# Mutating an antibody Fv against an archaeal OB domain-containing protein

The target is an OB domain-containing protein from Archaea, with the sequence: MANKRARRRGILKSSVQRLQVKDLKPNRPINRLDLIVLRVYPRRLIYSETYTGPVAAACGRDETGLVGIILWNEQIDLIRIGDIIRFESGWCQMRDGELVVSTGLHGKLRIIDR

The starting heavy and light chains, each numbered sequentially, are: VH: QVQLQESGAEVMKPGASVKISCKATGYVDSSSYMEWMKQRPGGGLEYIGEILLGDGSTYYNEKFKGKATFTADTSSNTAYMQLSSLTSEDSAVYYCARGFFALAYWGQGTTLTVSS VL: DIELTQSPATLSVTPGDSVSLSCRASQSVNEALHWYQQKSHEPPRLLIKYAEFLASGIPSRFSGSGSGTDFTLSINSVETEDFGMYFCGQNYTSLITFGGGTKLEIK

Predicted structure:
Amino acid sequence: MANKRARRRGILKSSVQRLQVKDLKPNRPINRLDLIVLRVYPRRLIYSETYTGPVAAACGRDETGLVGIILWNEQIDLIRIGDIIRFESGWCQMRDGELVVSTGLHGKLRIIDR
Amino acid sequence: QVQLQESGAEVMKPGASVKISCKATGYVDSSSYMEWMKQRPGGGLEYIGEILLGDGSTYYNEKFKGKATFTADTSSNTAYMQLSSLTSEDSAVYYCARGFFALAYWGQGTTLTVSS
Amino acid sequence: DIELTQSPATLSVTPGDSVSLSCRASQSVNEALHWYQQKSHEPPRLLIKYAEFLASGIPSRFSGSGSGTDFTLSINSVETEDFGMYFCGQNYTSLITFGGGTKLEIK
């Protein structure tokens, strides 16, 4: 049981349920979300208690909806229009009446198709 | 939600200057741009440019460079547009607008009449 | 500059009719094409963002489609409150541009 559950847990980890934009809720973590990048807005500097450095907004979509993206520091230069990107352990929040997602404090962002 | 309040209507003489304000209230993100548009009577919308409220950086449509000047007061979440050397071609309704994806929030419009 | 050409210039219809409005871009704007409604003496109202997504509070009788250069706004069963001007706008580039508009008027 334990070894079978551990191997199944590894398999289940590789098959972590993907969220869709329609499932997003503000102030909630994001297990996994895949998006096509539609646009990246010009970067700006942010001075806050938890972060000082460049930030850029972006727009992404999947088959169910449109969502805002916040990119931090080196992420800004990594991402191009048309990329398919993946958030893992990300964060969803509300900004200007729209849902936006980011890596938050502990999440990861990578390009899965270009 | 975000609400945008513009200053009141203006009647001006040719050659004068005018300053239109746009105050944002509700949830306001200083990292967002304020966009400015012109609409002549019975006409379409014309983009003037934008200002980032957080650091005052600007972008102008070349057609309005020298005509429009943007400033902002971050402490009051207010953007300003100054129109200089007014002519009858400047008579229009002027809108401020903003939004994350598209222009979701619009001011009520400021009517400018320039008459000799 | 990306030019947006809307057609037709005017649609005269009876409430209950279904209509389609066209917007053509001079070069690709990917999906960054938005639709706005403007009634007399009012500011524009965002209807559709990024070609096909309804803005908050917009009735489902409105829908959008298209990508690249050719875009359509559809209104299924026009209601009396729908009469007014319709503009497309693109923000794919920093220089935002708008179409000349389509007037939807009562027959």
């Amino acid at each position: 049981m334990a070894n079978k559950r551990a191997r199944r847990r590894g398999i289940l980890k590789s098959s972590v349920q993907r969220l869709q934009v329609k499932d997003l809720k503000p102030n909630r973590p994001i297990n996994r979300l895949d998006l096509i990048v539609l646009r990246v807005y010009p970067r700006r500097l942010i001075y806050s208690e938890t972060y000082t450095g460049p930030v850029a907004a972006a727009c992404g979509r999947d088959e169910t909806g449109l969502v805002g993206i916040i990119l931090w520091n080196e992420q800004i230069d990594l991402i191009r229009i048309g990329d398919i990107i993946r958030f893992e352990s990300g964060w969803c929040q509300m900004r200007d009446g729209e849902l936006v997602v980011s890596t938050g404090l502990h999440g990861k962002l990578r390009i899965i198709d270009r | 939600q975000v609400q945008l309040q513009e200053s009141g209507a203006e009647v001006m003489k040719p050659g004068a200057s005018v300053k239109i304000s746009c105050k944002a209230t509700g949830y306001v993100d200083s990292s967002s741009y304020m966009e400015w548009m012109k609409q002549r009577p019975g006409g379409g919308l014309e983009y003037i440019g934008e200002i980032l409220l957080g650091d005052g950086s600007t972008y102008y449509n070349e057609k309005f460079k020298g005509k429009a000047t943007f400033t902002a007061d971050t402490s009051s979440n207010t953007a300003y547009m100054q129109l200089s050397s007014l002519t009858s071609e400047d008579s229009a309704v002027y809108y401020c607008a903003r939004g994350f994806f598209a222009l979701a929030y619009w001011g009520q419009g400021t009517t400018l009449t320039v008459s000799s | 500059d990306i030019e947006l050409t809307q057609s037709p210039a005017t649609l005269s219809v009876t409430p209950g009719d279904s209509v389609s409005l066209s917007c053509r871009a001079s070069q690709s704007v990917n999906e960054a094409l938005h639709w706005y409604q403007q009634k007399s003496h009012e500011p524009p109202r965002l209807l559709i963002k990024y070609a096909e997504f309804l803005a908050s509070g917009i009735p489902s009788r409105f829908s959008g489609s298209g990508s690249g250069t050719d875009f359509t706004l559809s209104i299924n069963s026009v209601e009396t409150e729908d009469f007014g001007m319709y503009f497309c706008g693109q923000n794919y580039t920093s220089l935002i541009t708008f179409g000349g508009g389509t007037k939807l008027e009562i027959k």

All structures and binding effects here are computed rather than measured, and may be mistaken.

## Heavy Asn55 and Leu101, light Asp94

The variant with asparagine in place of heavy Asp55, leucine in place of heavy Phe101 and aspartate in place of light Ser94 shows better predicted binding. In CDR-H2, heavy Asn55 forms a new hydrogen bond to the backbone of target Leu45. In CDR-H3, the smaller heavy Leu101 still packs against target Cys59, Leu66 and Glu98, and its backbone bonds to target Tyr41 as that of heavy Phe100 lets go. Light Asp94, in CDR-L3, settles against target Pro42. All three mutations enter the running best, with their individual contributions unresolved.

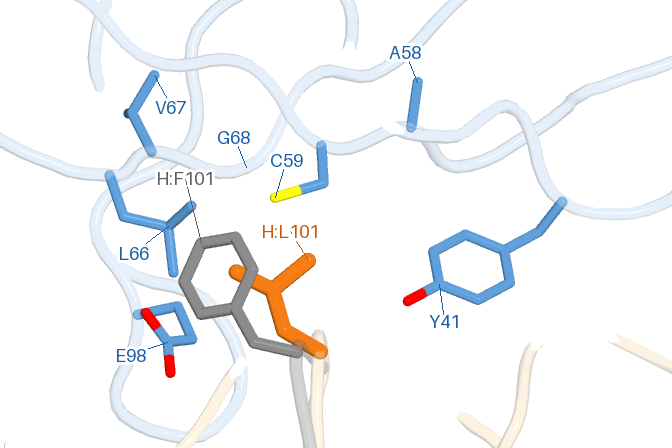
Leucine (orange) in place of heavy Phe101 (gray), with target residues in blue, including Tyr41, Cys59, Leu66 and Glu98. Each close-up shows one of several predicted models, with close polar atoms joined by dashes; the text counts only contacts that most of the models share.

## Heavy Glu31, Lys98 and Leu99

With glutamate in place of heavy Ser31, lysine in place of heavy Arg98 and leucine in place of heavy Gly99, the interface is predicted to become much weaker. In the running best, heavy Ser31 of CDR-H1 hydrogen-bonds to target Arg95, while heavy Arg98 forms a salt bridge with target Asp96, which heavy Gly99 grazes. The variant cannot be placed reliably on the target, so the cause is unclear. It is set aside.

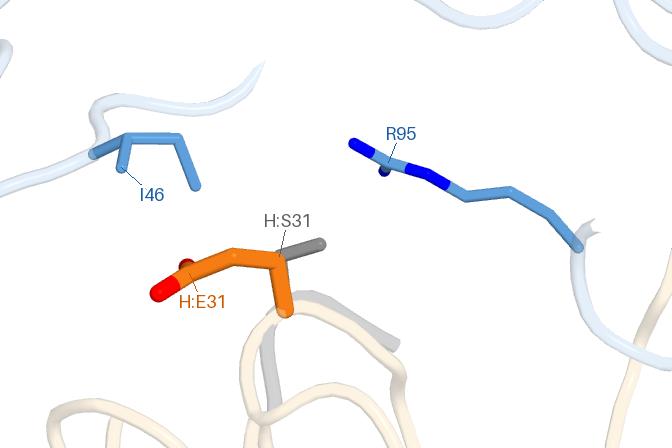
Glutamate in place of heavy Ser31, overlaid on the earlier pose, with target Ile46 and Arg95.

## Heavy Asp27 and Asp31, light Trp92

As a result of aspartate in place of both heavy Tyr27 and heavy Ser31, and tryptophan in place of light Tyr92, predicted affinity is gained. Heavy Asp27 gives up a hydrogen bond to the backbone of target Met94. Heavy Asp31, however, packs against target Ile46 and holds target Arg44 by a salt bridge and a backbone hydrogen bond, plausibly a good use of negative charge on this arginine-rich surface. Light Trp92 keeps the tyrosine's contacts with target Arg39 and Ile81. This combination becomes the running best.

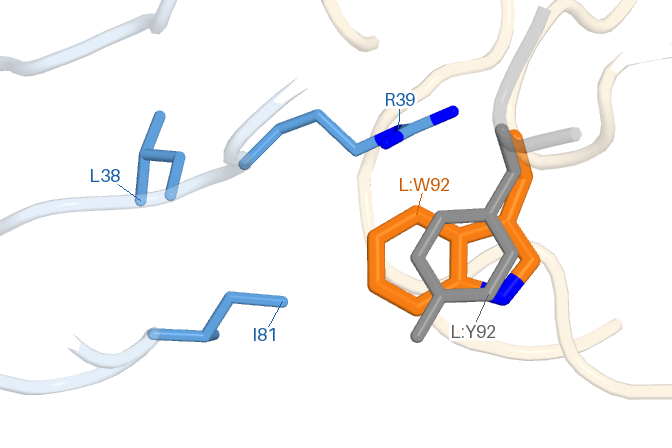
Tryptophan in place of light Tyr92, with target Leu38, Arg39 and Ile81.

## Heavy Glu33 and His105, light Val91

The variant with glutamate in place of heavy Tyr33, histidine in place of heavy Tyr105 and valine in place of light Asn91 shows far poorer predicted binding. Heavy Glu33 trades packing on target Arg44 for a salt bridge. Heavy His105 bonds to the backbone of target Asp96 but loses the tyrosine's packing on target Asp96 and Gly97. Light Val91, lacking a polar side chain, drops the hydrogen bond to target Tyr41. The whole pose shifts, and the running best stands.

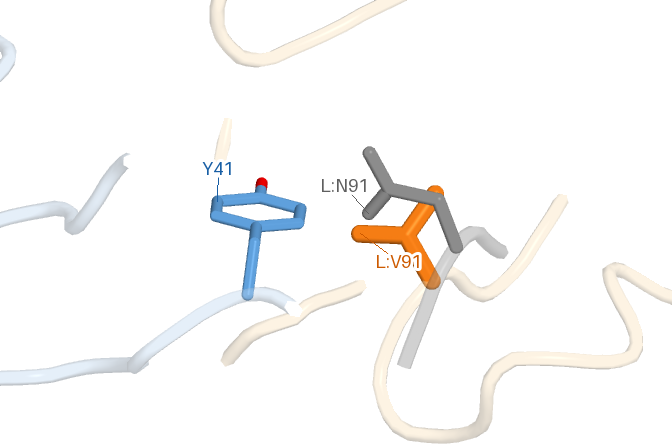
Valine in place of light Asn91, with target Tyr41.

## Heavy Asp33 and Leu99, light Gly30

With aspartate in place of heavy Tyr33, leucine in place of heavy Gly99 and glycine in place of light Asn30, the modelled interface becomes much weaker. Heavy Asp33 also exchanges packing on target Arg44 for a salt bridge, while heavy Leu99 and light Gly30 make no lasting contact. Nearby, heavy Leu101 loses target Tyr41, Leu66 and Gly68. Replacing the flexible glycine may distort CDR-H3, though the other mutations could be responsible. None is kept.

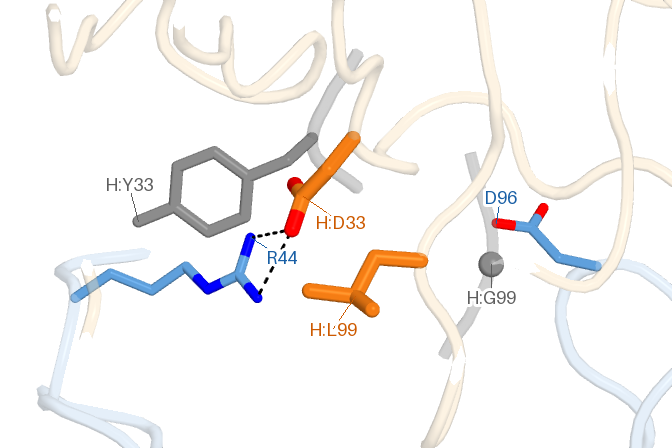
Aspartate in place of heavy Tyr33 and leucine in place of heavy Gly99, with target Arg44 and Asp96.

## Heavy Ser31, light Leu30 and Arg92

As a result of serine in place of heavy Asp31, leucine in place of light Asn30 and arginine in place of light Trp92, much predicted affinity is lost. Heavy Ser31 hydrogen-bonds to target Arg44, but without the salt bridge or the packing on target Ile46. Light Leu30 reaches target Ile81, whereas light Arg92 stops packing on target Ile81 and Arg39. The antibody becomes more positive beside target arginines, which is probably unfavorable. The running best is unchanged.

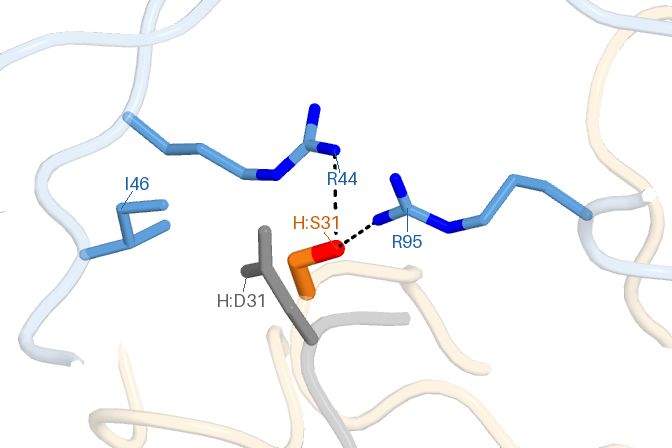
Serine in place of heavy Asp31, with target Arg44, Ile46 and Arg95.

## Heavy Tyr52 and Val104, light Thr53

The variant with tyrosine in place of heavy Leu52, valine in place of heavy Ala104 and threonine in place of light Phe53 shows poorer predicted binding. Heavy Tyr52 adds a hydrogen bond to target Arg44, but heavy Asp31 loses its backbone bond to that residue. Heavy Val104 only brushes target Asp96. In CDR-L2, the ring of light Phe53 spans target Arg61, Gly65 and Leu66, of which the short threonine reaches only Leu66. These mutations are dropped.

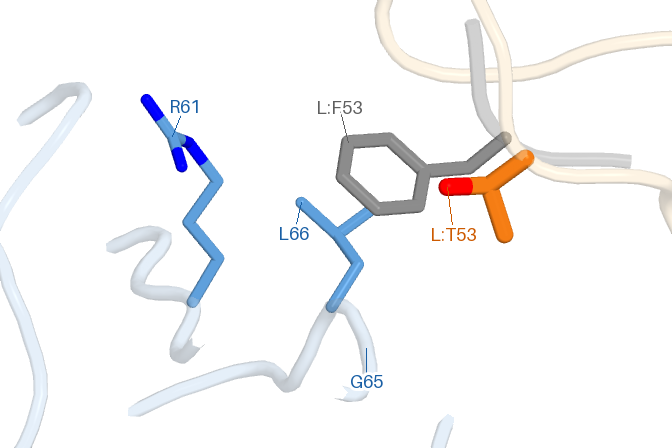
Threonine in place of light Phe53, with target Arg61, Gly65 and Leu66.

## Heavy Asp55

With aspartate in place of heavy Asn55, the interface is expected to become weaker. This lone reversion removes the hydrogen bond to the backbone of target Leu45. The two side chains are similar in size, but the amide can donate a hydrogen bond and the carboxylate cannot, which likely explains the preference. Asparagine stays.

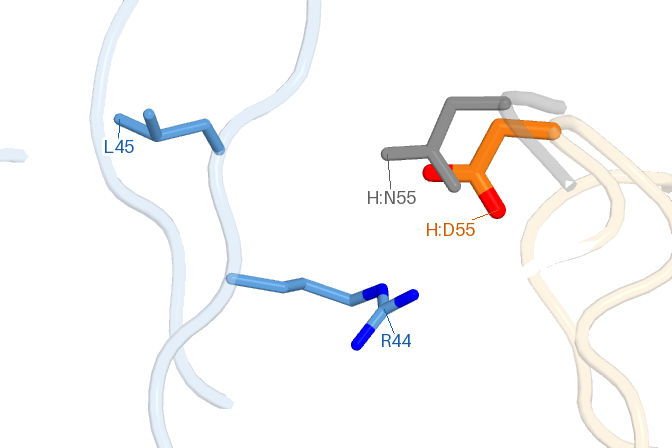
Aspartate in place of heavy Asn55, with target Arg44 and Leu45.

## Heavy His99, light Trp49 and Gln92

As a result of histidine in place of heavy Gly99, tryptophan in place of light Lys49 and glutamine in place of light Trp92, predicted affinity falls sharply. No dependable pose emerges to show why. The mutations add bulk within CDR-H3, remove the framework lysine that pairs with target Glu98, and take away the ring lying on target Arg39 and Ile81. The running best remains.

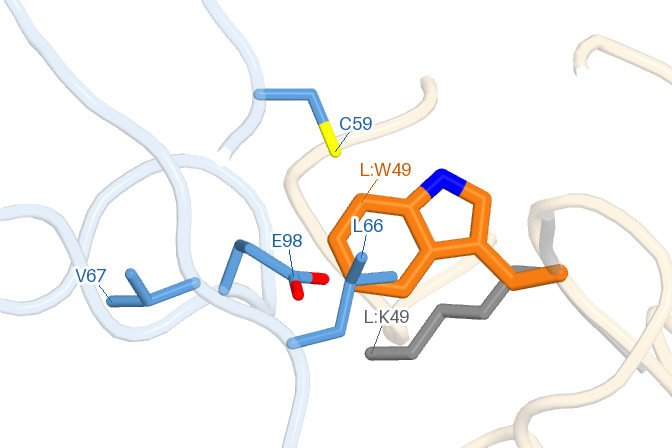
Tryptophan in place of light Lys49, overlaid on the earlier pose, with target Cys59, Leu66, Val67 and Glu98.

## Heavy Trp100

The variant with tryptophan in place of heavy Phe100 shows far poorer predicted binding. The phenylalanine sits among target Ala57, Gly68, Ile70, Arg95, Glu98 and Val100. Tryptophan keeps most of these neighbors, but both it and heavy Leu101 lose target Gly68. Glycine leaves a strand's backbone open to close packing, and the larger ring probably cannot sit as snugly against it. Phenylalanine is retained.

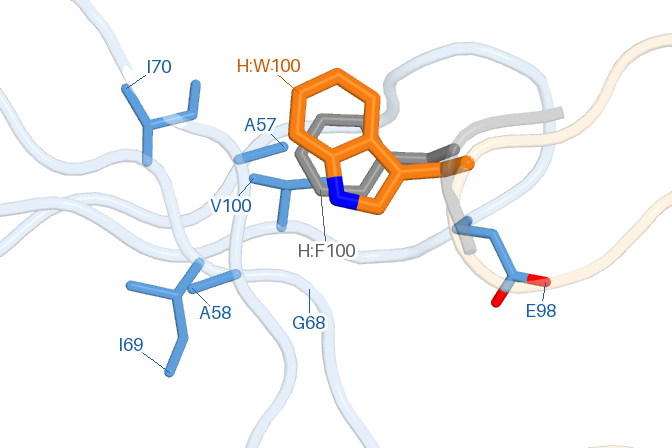
Tryptophan in place of heavy Phe100, with target Ala57, Gly68, Ile70, Glu98 and Val100.

## Light Val32

With valine in place of light Ala32, the interface is predicted to become stronger. The alanine, in CDR-L1, has no stable contact, whereas valine packs against target Arg39. Light Asp94 also gains a salt bridge with that arginine and packs on target Pro42 again. The added methyl groups may support the arginine's hydrocarbon stem and so position its charged tip. Valine joins the running best.

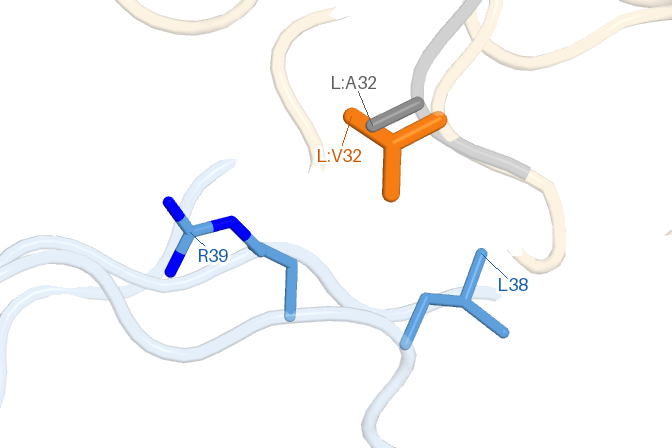
Valine in place of light Ala32, with target Leu38 and Arg39.

## Heavy Tyr32 and Asp55, light Tyr92

As a result of tyrosine in place of heavy Ser32, aspartate in place of heavy Asn55 and tyrosine in place of light Trp92, much computed affinity is lost. Heavy Tyr32 forfeits the serine's hydrogen bond to target Asp96. Heavy Asp55, already unfavorable alone, again misses target Leu45, and light Tyr92 packs on target Ile81 but not on target Arg39. Heavy Asp29 and Phe100 also lose packing on target Arg95. The variant is discarded.

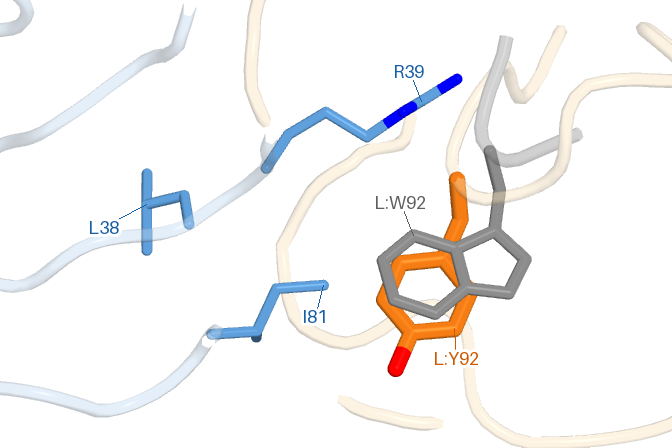
Tyrosine in place of light Trp92, with target Leu38, Arg39 and Ile81.

## Heavy Val31 and Phe101, light Trp50

The variant with valine in place of heavy Asp31, phenylalanine in place of heavy Leu101 and tryptophan in place of light Tyr50 shows far poorer predicted binding. Its pose is too uncertain to interpret. In the running best, heavy Asp31 now pairs with both target Arg44 and Arg95, which valine cannot do. Heavy Leu101 and light Tyr50 both touch target Tyr41, Cys59 and Leu66, so enlarging them together may crowd this patch. Nothing is carried forward.

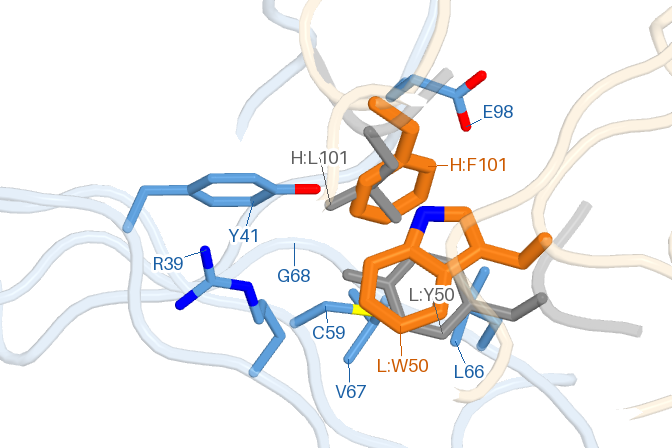
Phenylalanine in place of heavy Leu101 and tryptophan in place of light Tyr50, with target Tyr41, Cys59, Leu66 and Glu98.

## Heavy Pro32, Gly98 and Val105

With proline in place of heavy Ser32, glycine in place of heavy Arg98 and valine in place of heavy Tyr105, the interface is expected to become much weaker. The original residues all engage target Asp96, through a hydrogen bond, a salt bridge and packing respectively. Removing them together plausibly releases that target loop, but no trustworthy pose is available to confirm it. The running best holds.

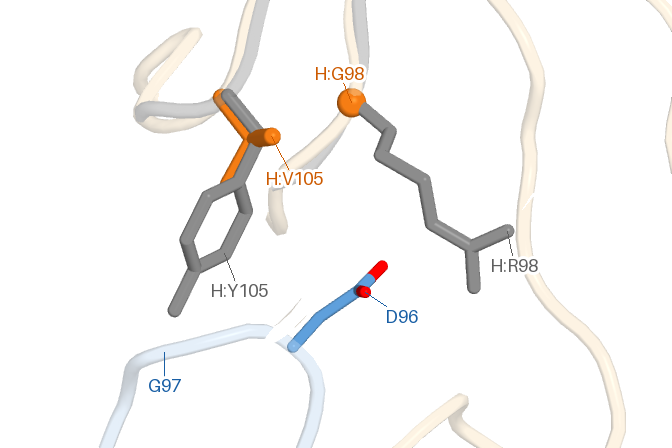
Valine in place of heavy Tyr105 and glycine in place of heavy Arg98, overlaid on the earlier pose, with target Asp96 and Gly97.

## Heavy Ala27, light Asp53 and Tyr91

As a result of alanine in place of heavy Asp27, aspartate in place of light Phe53 and tyrosine in place of light Asn91, predicted affinity drops steeply. Heavy position 27 has little contact to lose. Light Asp53 keeps only target Leu66, and light Glu52 loses its salt bridge with target Arg61, suggesting that an extra acid is no substitute for the ring. Light Tyr91 packs on target Tyr41 but gives up the backbone bond to target Arg39. None is adopted.

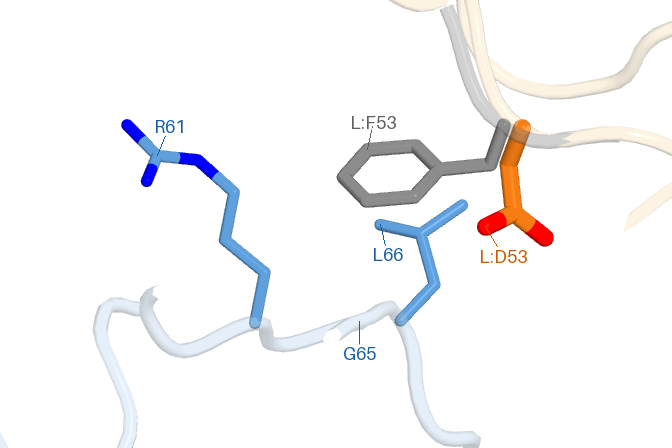
Aspartate in place of light Phe53, with target Arg61, Gly65 and Leu66.

## Heavy Asn98 and Gln105, light Leu50

The variant with asparagine in place of heavy Arg98, glutamine in place of heavy Tyr105 and leucine in place of light Tyr50 shows far poorer predicted binding. Heavy Asn98 holds target Asp96 by a neutral hydrogen bond instead of a salt bridge, and heavy Gln105 merely skims that loop. Light Leu50 loses target Leu38 and Leu66 and cannot hydrogen-bond to target Tyr41. New contacts from heavy Val2 and Asp27 apparently fail to compensate, and the running best stays.

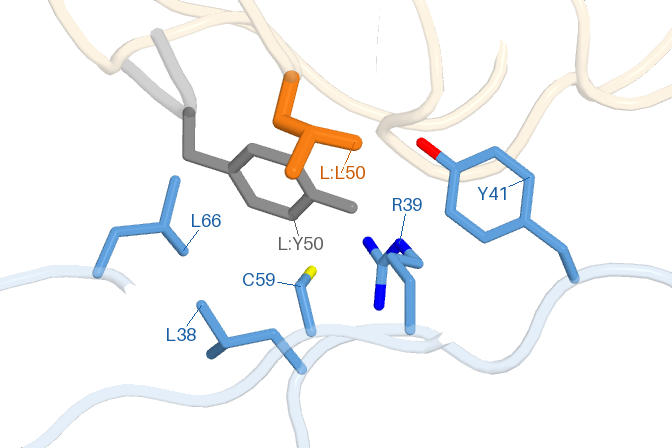
Leucine in place of light Tyr50, with target Leu38, Arg39, Tyr41, Cys59 and Leu66.

## Light Asn49

With asparagine in place of light Lys49, the modelled interface becomes weaker. Both residues pack on target Leu66, but only the long, positive lysine forms a salt bridge with target Glu98. That charge pair probably accounts for the difference, showing how a framework position can contribute. Lysine is kept.

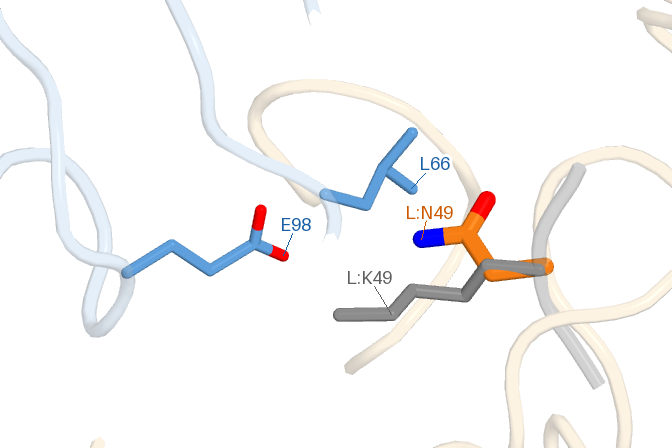
Asparagine in place of light Lys49, with target Leu66 and Glu98.

## Heavy Glu31

As a result of glutamate in place of heavy Asp31, predicted affinity is essentially neither gained nor lost. Glutamate keeps the backbone bond to target Arg44, the packing on target Ile46 and the salt bridge with target Arg95. It loses the salt bridge with target Arg44 and the backbone bond to target Arg95 at no evident cost, so either acid seems to serve. Aspartate remains.

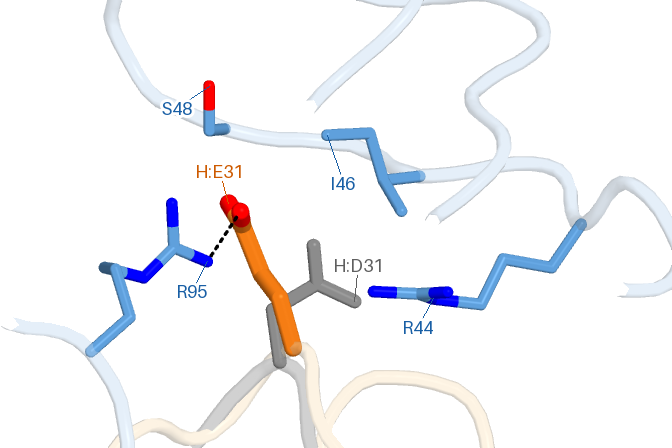
Glutamate in place of heavy Asp31, with target Arg44, Ile46, Ser48 and Arg95.

## The final design

The best design overall carries heavy Asp27, Asp31, Asn55 and Leu101 with light Val32, Trp92 and Asp94. It is predicted to bind far better than the starting antibody, and its interface is modelled with confidence.

Its sequences are: VH: QVQLQESGAEVMKPGASVKISCKATGDVDSDSYMEWMKQRPGGGLEYIGEILLGNGSTYYNEKFKGKATFTADTSSNTAYMQLSSLTSEDSAVYYCARGFLALAYWGQGTTLTVSS VL: DIELTQSPATLSVTPGDSVSLSCRASQSVNEVLHWYQQKSHEPPRLLIKYAEFLASGIPSRFSGSGSGTDFTLSINSVETEDFGMYFCGQNWTDLITFGGGTKLEIK

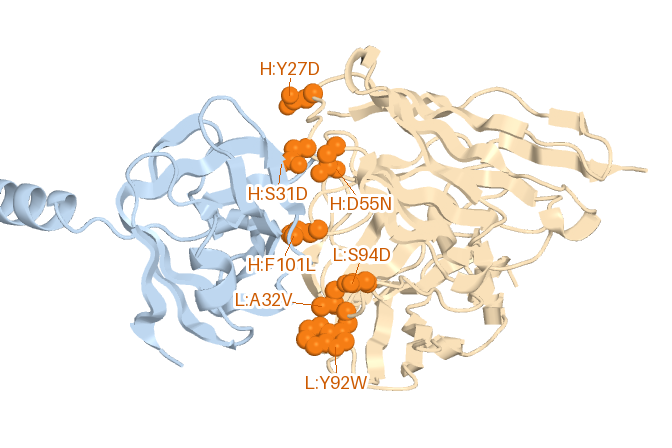
The final complex, with the target in pale blue, the antibody in pale orange and the side chains that differ from the start as orange spheres.

## What this target wants from a binder

The predictions favor closely fitted hydrophobic side chains at the center: phenylalanine, not tryptophan, at heavy 100 against target Gly68 and its neighbors, with heavy Leu101 and light Tyr50 over target Cys59 and Leu66.

Around this center, they favor well-placed complementary charges. An acid at heavy 31 faces target Arg44 and Arg95, heavy Arg98 meets target Asp96, light Lys49 meets target Glu98, and light Glu52 meets target Arg61. Target Arg39 is best served by packing from light Val32 and Trp92 together with the charge of light Asp94. At heavy 55, asparagine is preferred to aspartate for reaching the backbone of target Leu45.

The predictions disfavor larger residues at heavy Gly99, loss of the contacts around target Asp96, and acids in place of the rings of heavy Tyr33 and light Phe53. These warnings come from combined mutations and are less certain, but they suggest that a charge placed beside a target arginine need not make up for lost packing.